# Side-chain swaps in a minibinder against a Lachnospiraceae stress responsive alpha/beta barrel protein

The starting design is a 90-residue minibinder that lays a beta sheet across a largely helical surface of its target, a stress responsive alpha/beta barrel protein from Lachnospiraceae.

Target sequence: MVKHIVLWKFQEQLDPQQRKEAGEKMREILEPLKEVIPGVISLRIETDSLDGSNRDVMLFGEYESEEALNNYAVHPAHVEAGKYVRSVTCERACFDYQVREG

Starting design: SEFFINGIKIPMYIILYEGNIYIPMILKEEKVIYYINAELEEGESEEELAKEMMEVMMELFEAGAEGFEEVAEEYADEFEFELFDADDFN

Co-folded model of the target and the binder:
Amino acid sequence: MVKHIVLWKFQEQLDPQQRKEAGEKMREILEPLKEVIPGVISLRIETDSLDGSNRDVMLFGEYESEEALNNYAVHPAHVEAGKYVRSVTCERACFDYQVREG
Amino acid sequence: SEFFINGIKIPMYIILYEGNIYIPMILKEEKVIYYINAELEEGESEEELAKEMMEVMMELFEAGAEGFEEVAEEYADEFEFELFDADDFN
Repeated sequence: MVKHIVLWKFQEQLDPQQRKEAGEKMREILEPLKEVIPGVISLRIETDSLDGSNRDVMLFGEYESEEALNNYAVHPAHVEAGKYVRSVTCERACFDYQVREG
Repeated sequence: SEFFINGIKIPMYIILYEGNIYIPMILKEEKVIYYINAELEEGESEEELAKEMMEVMMELFEAGAEGFEEVAEEYADEFEFELFDADDFN
């Protein structure tokens, strides 16, 4: 199992209402991808950051394997969703890791 | 799916989605993704179309980024082509 964590800031020109709408739309277009893209176990968007956060929105994804994560990244449904994400976000940070066996 | 060209492993995928065949090829060293896609029409063989698309993708790989437009123009009546910076997906 592979985990994929992405953090972004919203673009500076977005006012608070636009940021709220952007987070809601990111959730609407990204979370359903688990139903469309094989090998995706879960997808979650978090938009209500606490004041100490230095990012505004997070994606947390779980995938069956590194191959499944790569397939997700290039799948046309994800590529299309990414166009919107890039139009409202900046300062992307990403951390991917393999779940350790306990 | 794994493919080898001149002994180099090339990650390439065949994706069927919403009536189209997509074949993305990821070149991590060059930080680019090449896409070829086509609509699968009624009565058309998925296997035969995917084979033809993969042959064109091999031409794209041999042409490199510098020759991409020439190959894409040659097949523009049959296929759609896109080249993306791989950093756009990170």

The sheet centres on target V74, H75 and P76. Binder I15 lies along this stretch, while P24, I26, I33 and Y35 gather around target V74, with Y35 also hydrogen-bonding to its backbone. Binder Y17 covers target H75, P76 and A77, Y22 rests on target P76, and Y13 meets target N70. In the binder's tail, D88 reaches target R86, and F89 reaches target V79 and R92.

All structures and outcomes here come from comparing computed models of the complex, and none is measured. Swaps always refer to binder residues.

## 1. P24W

In comparison to the starting design, the binder carrying P24W shows a predicted loss of affinity. Proline in strand 3 sits against target V74, and with tryptophan there the binder cannot be placed reliably. The indole is probably too large for this spot, and P24 stays.

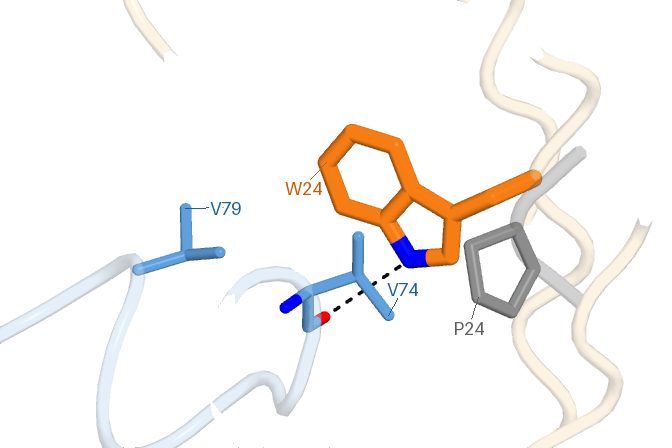
P24W beside target V74 and V79, with the old side chain gray, the new one orange and target residues blue. Here and below, any dashes link polar atoms that lie close in one sampled model; the text follows the consensus of the predictions, so the two can differ.

## 2. F4I, K28R, K31R and E41K

The variant with F4I, K28R, K31R and E41K is expected to keep about the starting affinity. None of the original residues steadily touches the target, and of the replacements only R28, in a loop, grazes target N70. The swaps are not kept.

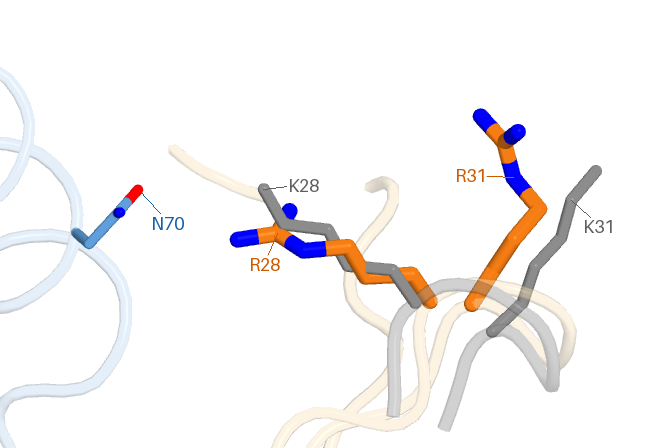
K28R and K31R, shown with target N70.

## 3. D88E

D88E, when compared with the starting design, produces roughly equivalent predicted binding. The longer acid still leans on target R86, but the backbone hydrogen bond to that residue disappears, suggesting that it contributes little. D88 remains.

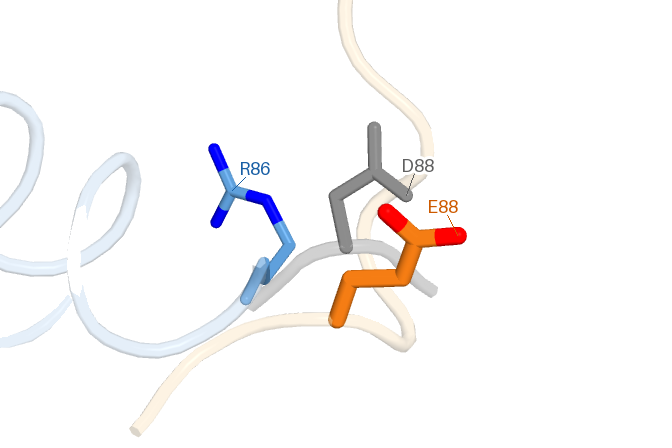
D88E next to target R86.

## 4. Y17A

Against the starting design, the binder carrying Y17A shows a large predicted loss of affinity. The strand 2 tyrosine spreads over target H75, P76 and A77, whereas the alanine design has no dependable placement. A methyl group presumably cannot replace the ring's broad surface, and Y17 is retained.

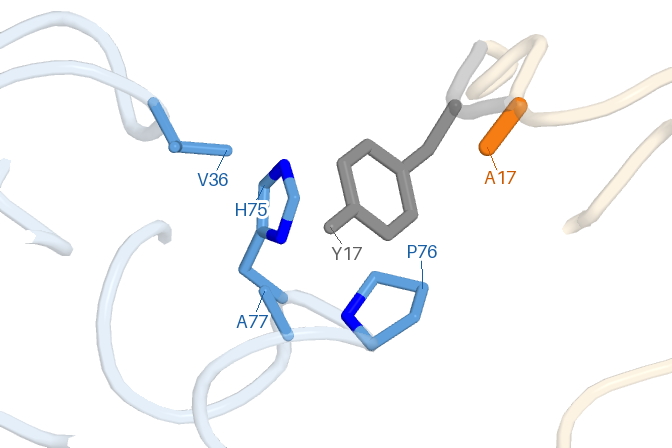
Y17A with target V36, H75, P76 and A77.

## 5. Y13L, Y22F, Y35E and D88Q

The variant combining Y13L, Y22F, Y35E and D88Q is predicted to lose a great deal of affinity. The original residues touch target N70, P76, V74 and R86, respectively, and the new complex is too uncertain to read. A charged glutamate beside the nonpolar target V74 may contribute, but no single swap can be blamed. All are dropped.

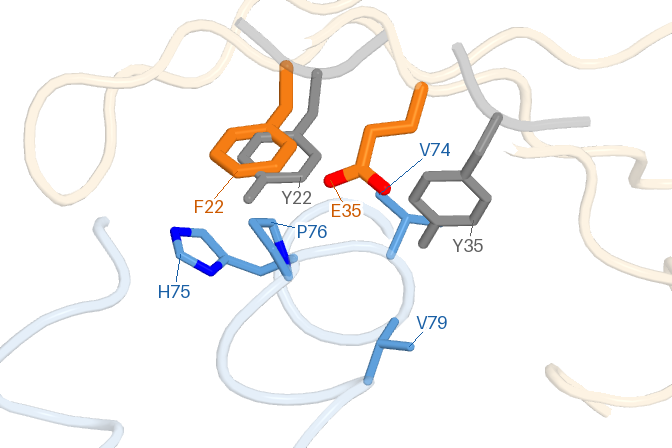
Y35E and Y22F around target V74, H75, P76 and V79.

## 6. Y35I

Y35I produces modelled binding about equal to that of the starting design. Isoleucine in strand 4 gives up the hydrogen bond to the target V74 backbone and only brushes target V74 and V79. Meanwhile binder F89 gains contact with target H4 and H78, and binder N90 hydrogen-bonds to the latter, which may offset the loss. Y35 stays.

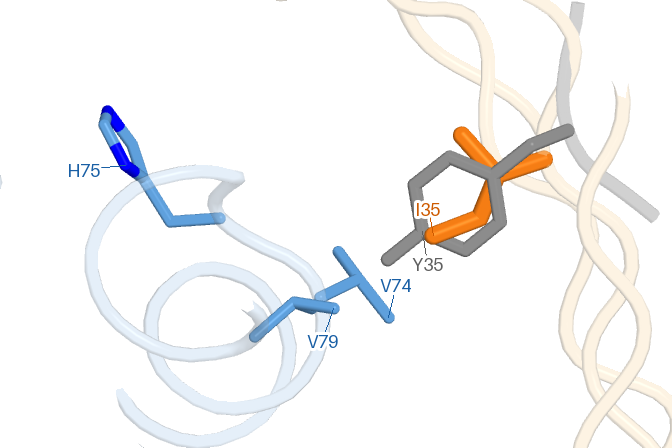
Y35I near target V74, H75 and V79.

## 7. P24A

In comparison to the starting design, the binder carrying P24A shows a large predicted gain in affinity. Alanine touches target V74 just as proline does, but binder Y13 now also lies against target E67 and V74 and hydrogen-bonds to that glutamate.

Proline lacks a backbone amide hydrogen and fits poorly in a strand, so alanine may let the sheet settle while staying small, as tryptophan does not. This becomes the best design so far.

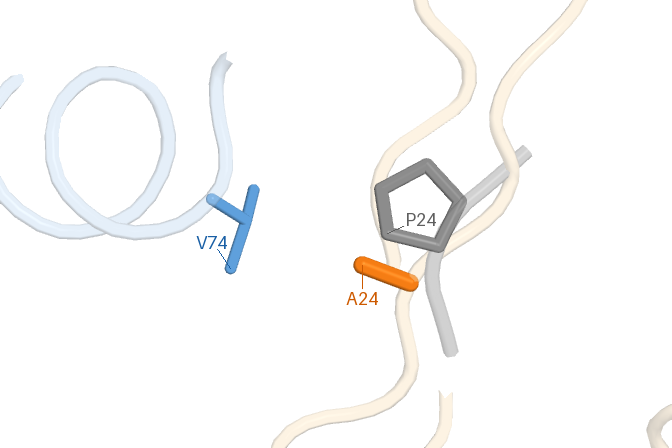
P24A against target V74.

## 8. Y22K

The Y22K variant is expected to lose much of the affinity of the best design so far. Tyrosine in strand 3 rests on target P76, and with lysine the binder finds no convincing position. Aromatic rings pair well with proline, a fit that a flexible, charged chain probably cannot reproduce. Y22 is kept.

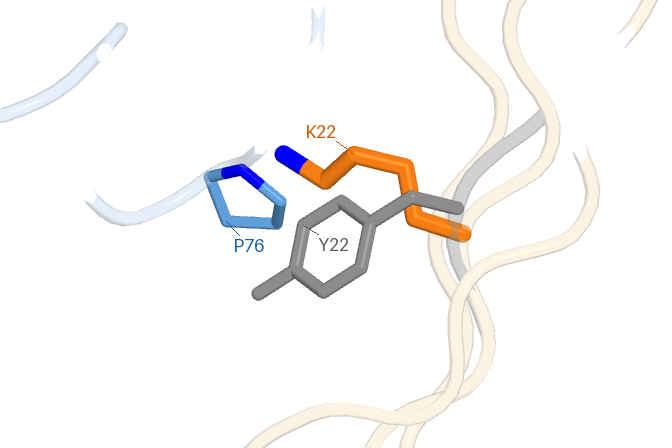
Y22K beside target P76.

## 9. F89L

F89L, when compared with the best design so far, produces about equivalent predicted binding. Phenylalanine in the tail contacts target A73, H78 and V79. Of these, leucine keeps only A73, along with the backbone hydrogen bond to target R92. The ring appears dispensable, though the swap is not adopted here.

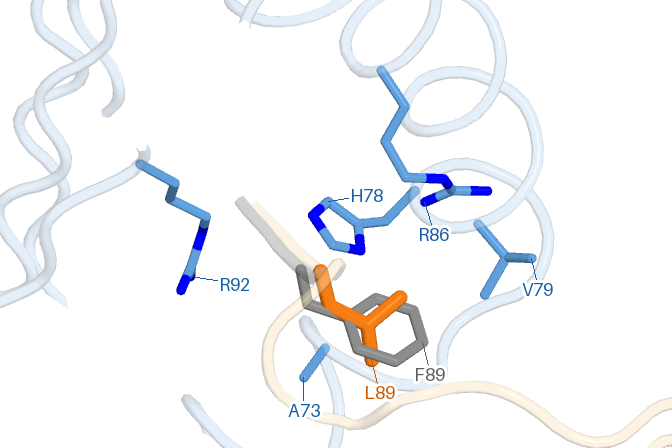
F89L among target A73, H78, V79, R86 and R92.

## 10. N6K

Relative to the best design so far, the binder carrying N6K shows essentially no change in predicted affinity. This loop position makes no lasting contact with the target as either residue, and N6 stays.

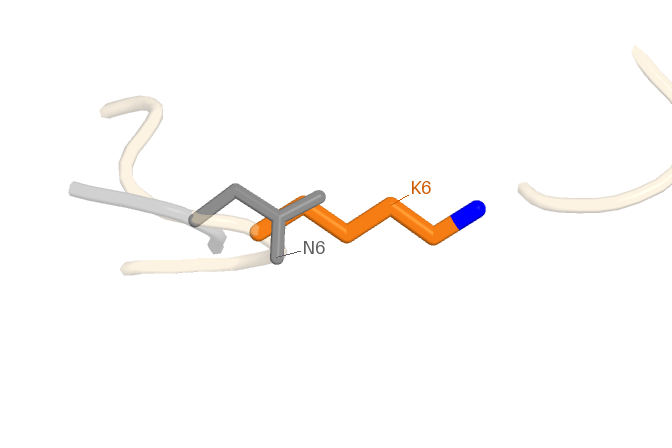
N6K, with no target residue close enough to draw.

## 11. D88E with A24 in place

The D88E variant, now built on P24A, is expected to keep the affinity of the best design so far. Again glutamate preserves contact with target R86 without the backbone hydrogen bond, and again it is set aside.

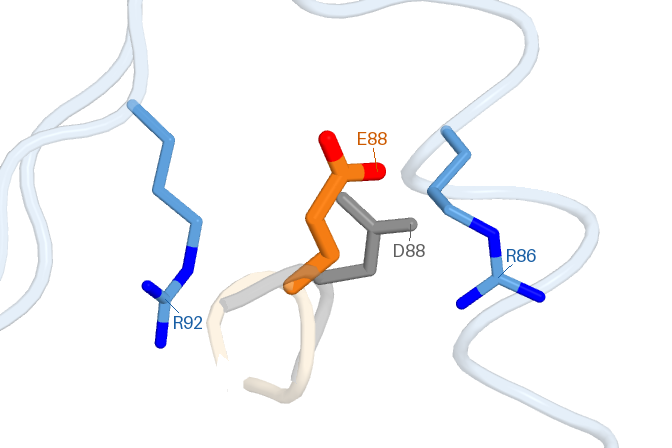
D88E with target R86 and R92.

## 12. Y35W

Y35W, when compared with the best design so far, produces tighter predicted binding. Tryptophan preserves the hydrogen bond to the target V74 backbone, while its packing shifts from that valine to target P76 and V79. The larger ring plausibly covers this nonpolar patch better while still offering a hydrogen-bond donor. Binder D88 loses its backbone bond to target R86, consistent with that bond mattering little. Y35W is carried forward with P24A.

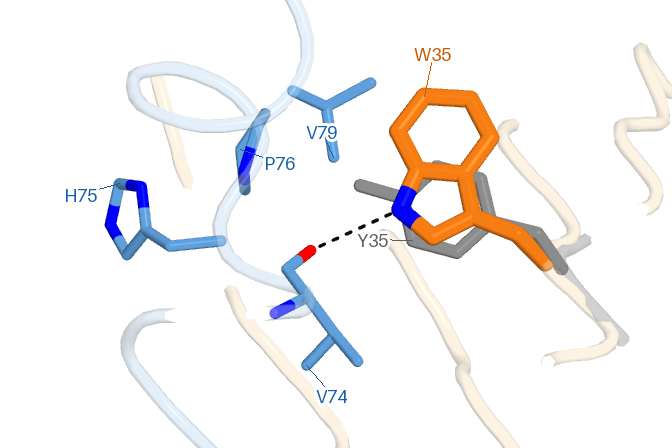
Y35W over target V74, H75, P76 and V79.

## 13. Y13N, I15Y, I33W and W35L

Against the best design so far, the binder carrying Y13N, I15Y, I33W and W35L shows a large predicted loss of affinity. Beforehand, binder Y13 hydrogen-bonds to target E67 and N70, both isoleucines touch target V74, and W35 bonds to its backbone. Afterwards no trustworthy arrangement emerges. Shrinking the aromatics while enlarging the isoleucines may spoil the fit, but the effects cannot be separated, and the design is discarded.

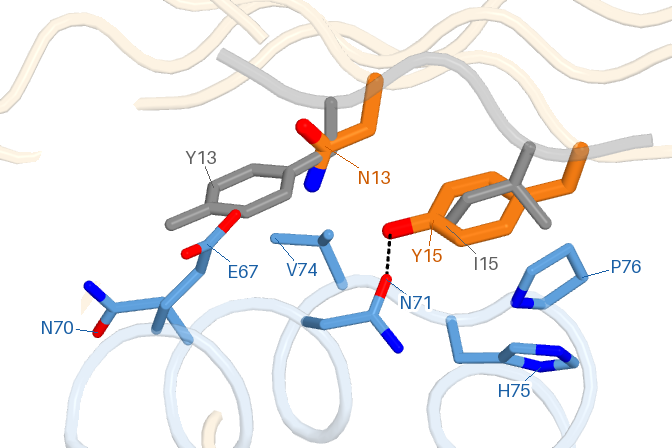
I15Y and Y13N facing target E67, N70, N71, V74, H75 and P76.

## 14. P11R, K28R, F89L and N90D

The variant with P11R, K28R, F89L and N90D is predicted to gain affinity over the best design so far. In strand 2, P11 only skims target N70, whereas R11 forms a salt bridge with target E66. Binder position 28 trades its own bridge with that glutamate for a hydrogen bond to target N70.

In the tail, L89 keeps contact with target A73 and R92 but loses target H78. D90 retains the asparagine's backbone hydrogen bonds to target H4, Y72 and H78 and its contact with target W8. It exchanges the remaining contacts with target H78 and V85 for a salt bridge with target R92. Elsewhere, binder S1 loses a backbone hydrogen bond to target E67, and binder E2 no longer sits near that like charge.

Better charge pairing is a reasonable explanation, although no swap can be credited alone. All four are carried forward.

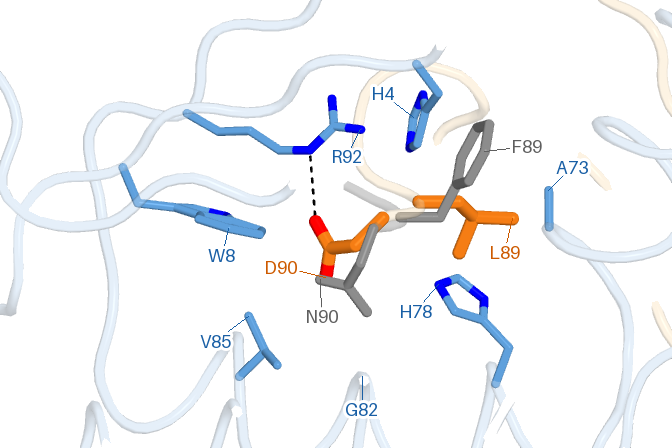
N90D and F89L with target H4, W8, A73, H78, V85 and R92.

## 15. W35R

W35R, when compared with the best design so far, produces looser predicted binding. Arginine still touches target P76 but loses target V79 and the hydrogen bond to the target V74 backbone. Since isoleucine is tolerated without that bond in design 6, placing a charge on a nonpolar patch may be part of the cost. W35 stays.

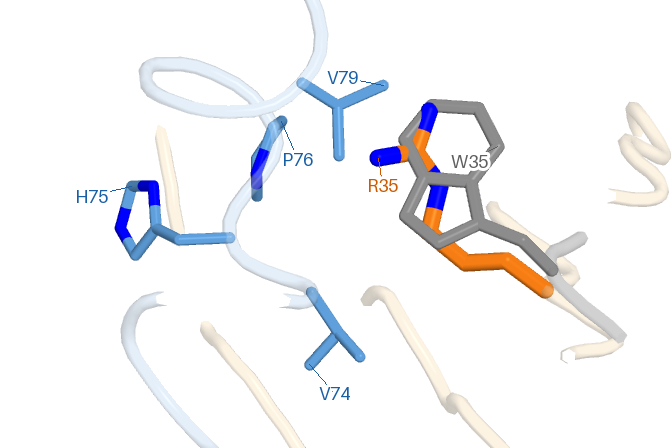
W35R beside target V74, H75, P76 and V79.

## 16. F81A

In comparison to the best design so far, the binder carrying F81A shows no appreciable change in predicted affinity. Neither residue at this strand 5 position steadily engages the target. Binder D88 picks up contact with target R86 to no evident benefit, and the swap is not kept.

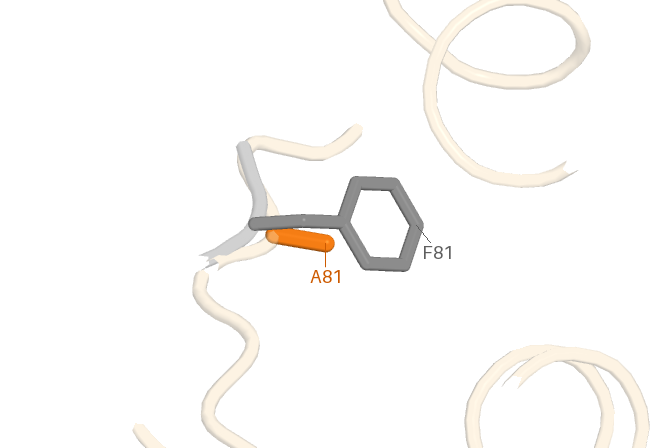
F81A, with no target residue near enough to appear.

## 17. F84L

The F84L variant is expected to roughly match the best design so far in affinity. Both side chains reach from strand 5 to target V79, so leucine seems to supply enough nonpolar surface. A new salt bridge between binder E82 and target K83 brings no clear advantage, and F84 remains.

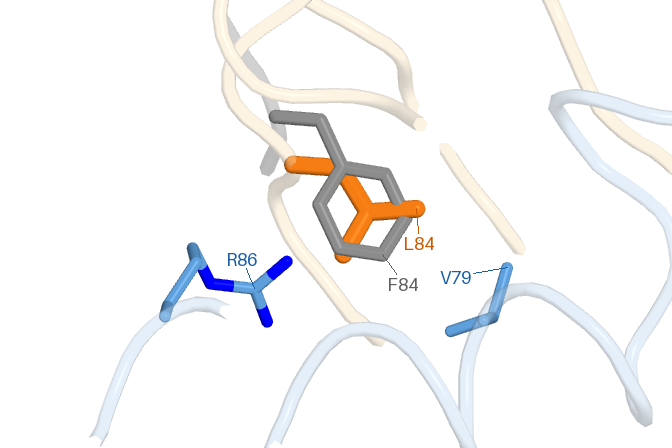
F84L near target V79 and R86.

## The final design

The overall best is design 14, which carries P11R, P24A, K28R, Y35W, F89L and N90D. Its interface is modelled with confidence, and it is predicted to bind far better than the start.

Final sequence: SEFFINGIKIRMYIILYEGNIYIAMILREEKVIYWINAELEEGESEEELAKEMMEVMMELFEAGAEGFEEVAEEYADEFEFELFDADDLD

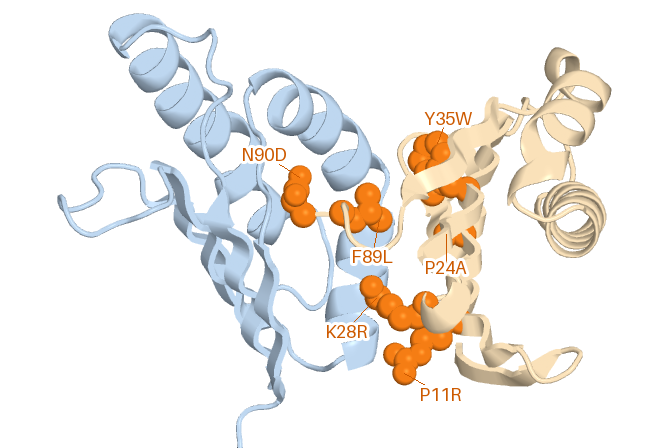
The final complex, with the target pale blue, the binder pale orange and side chains that differ from the start as orange spheres.

## What the target wants from a binder

The predictions favor a sheet fitted closely around target V74 and P76. On the binder, this means a small alanine at 24, tyrosines at 17 and 22 over the target proline, and tryptophan at 35 to combine nonpolar coverage with a hydrogen bond. Binder Y13, I15, I26 and I33 complete the surface, though none is tested alone.

At the edges, the models favor complementary polar groups, supported only as a set: binder R11 for target E66, R28 for target N70 and D90 for target R92. The tail also holds on through backbone hydrogen bonds, and binder positions 84 and 89 accept either leucine or phenylalanine.

The changes to avoid, by these predictions, are great bulk at binder position 24, removal of the ring at 17, and positively charged side chains in place of the aromatics at 22 and 35.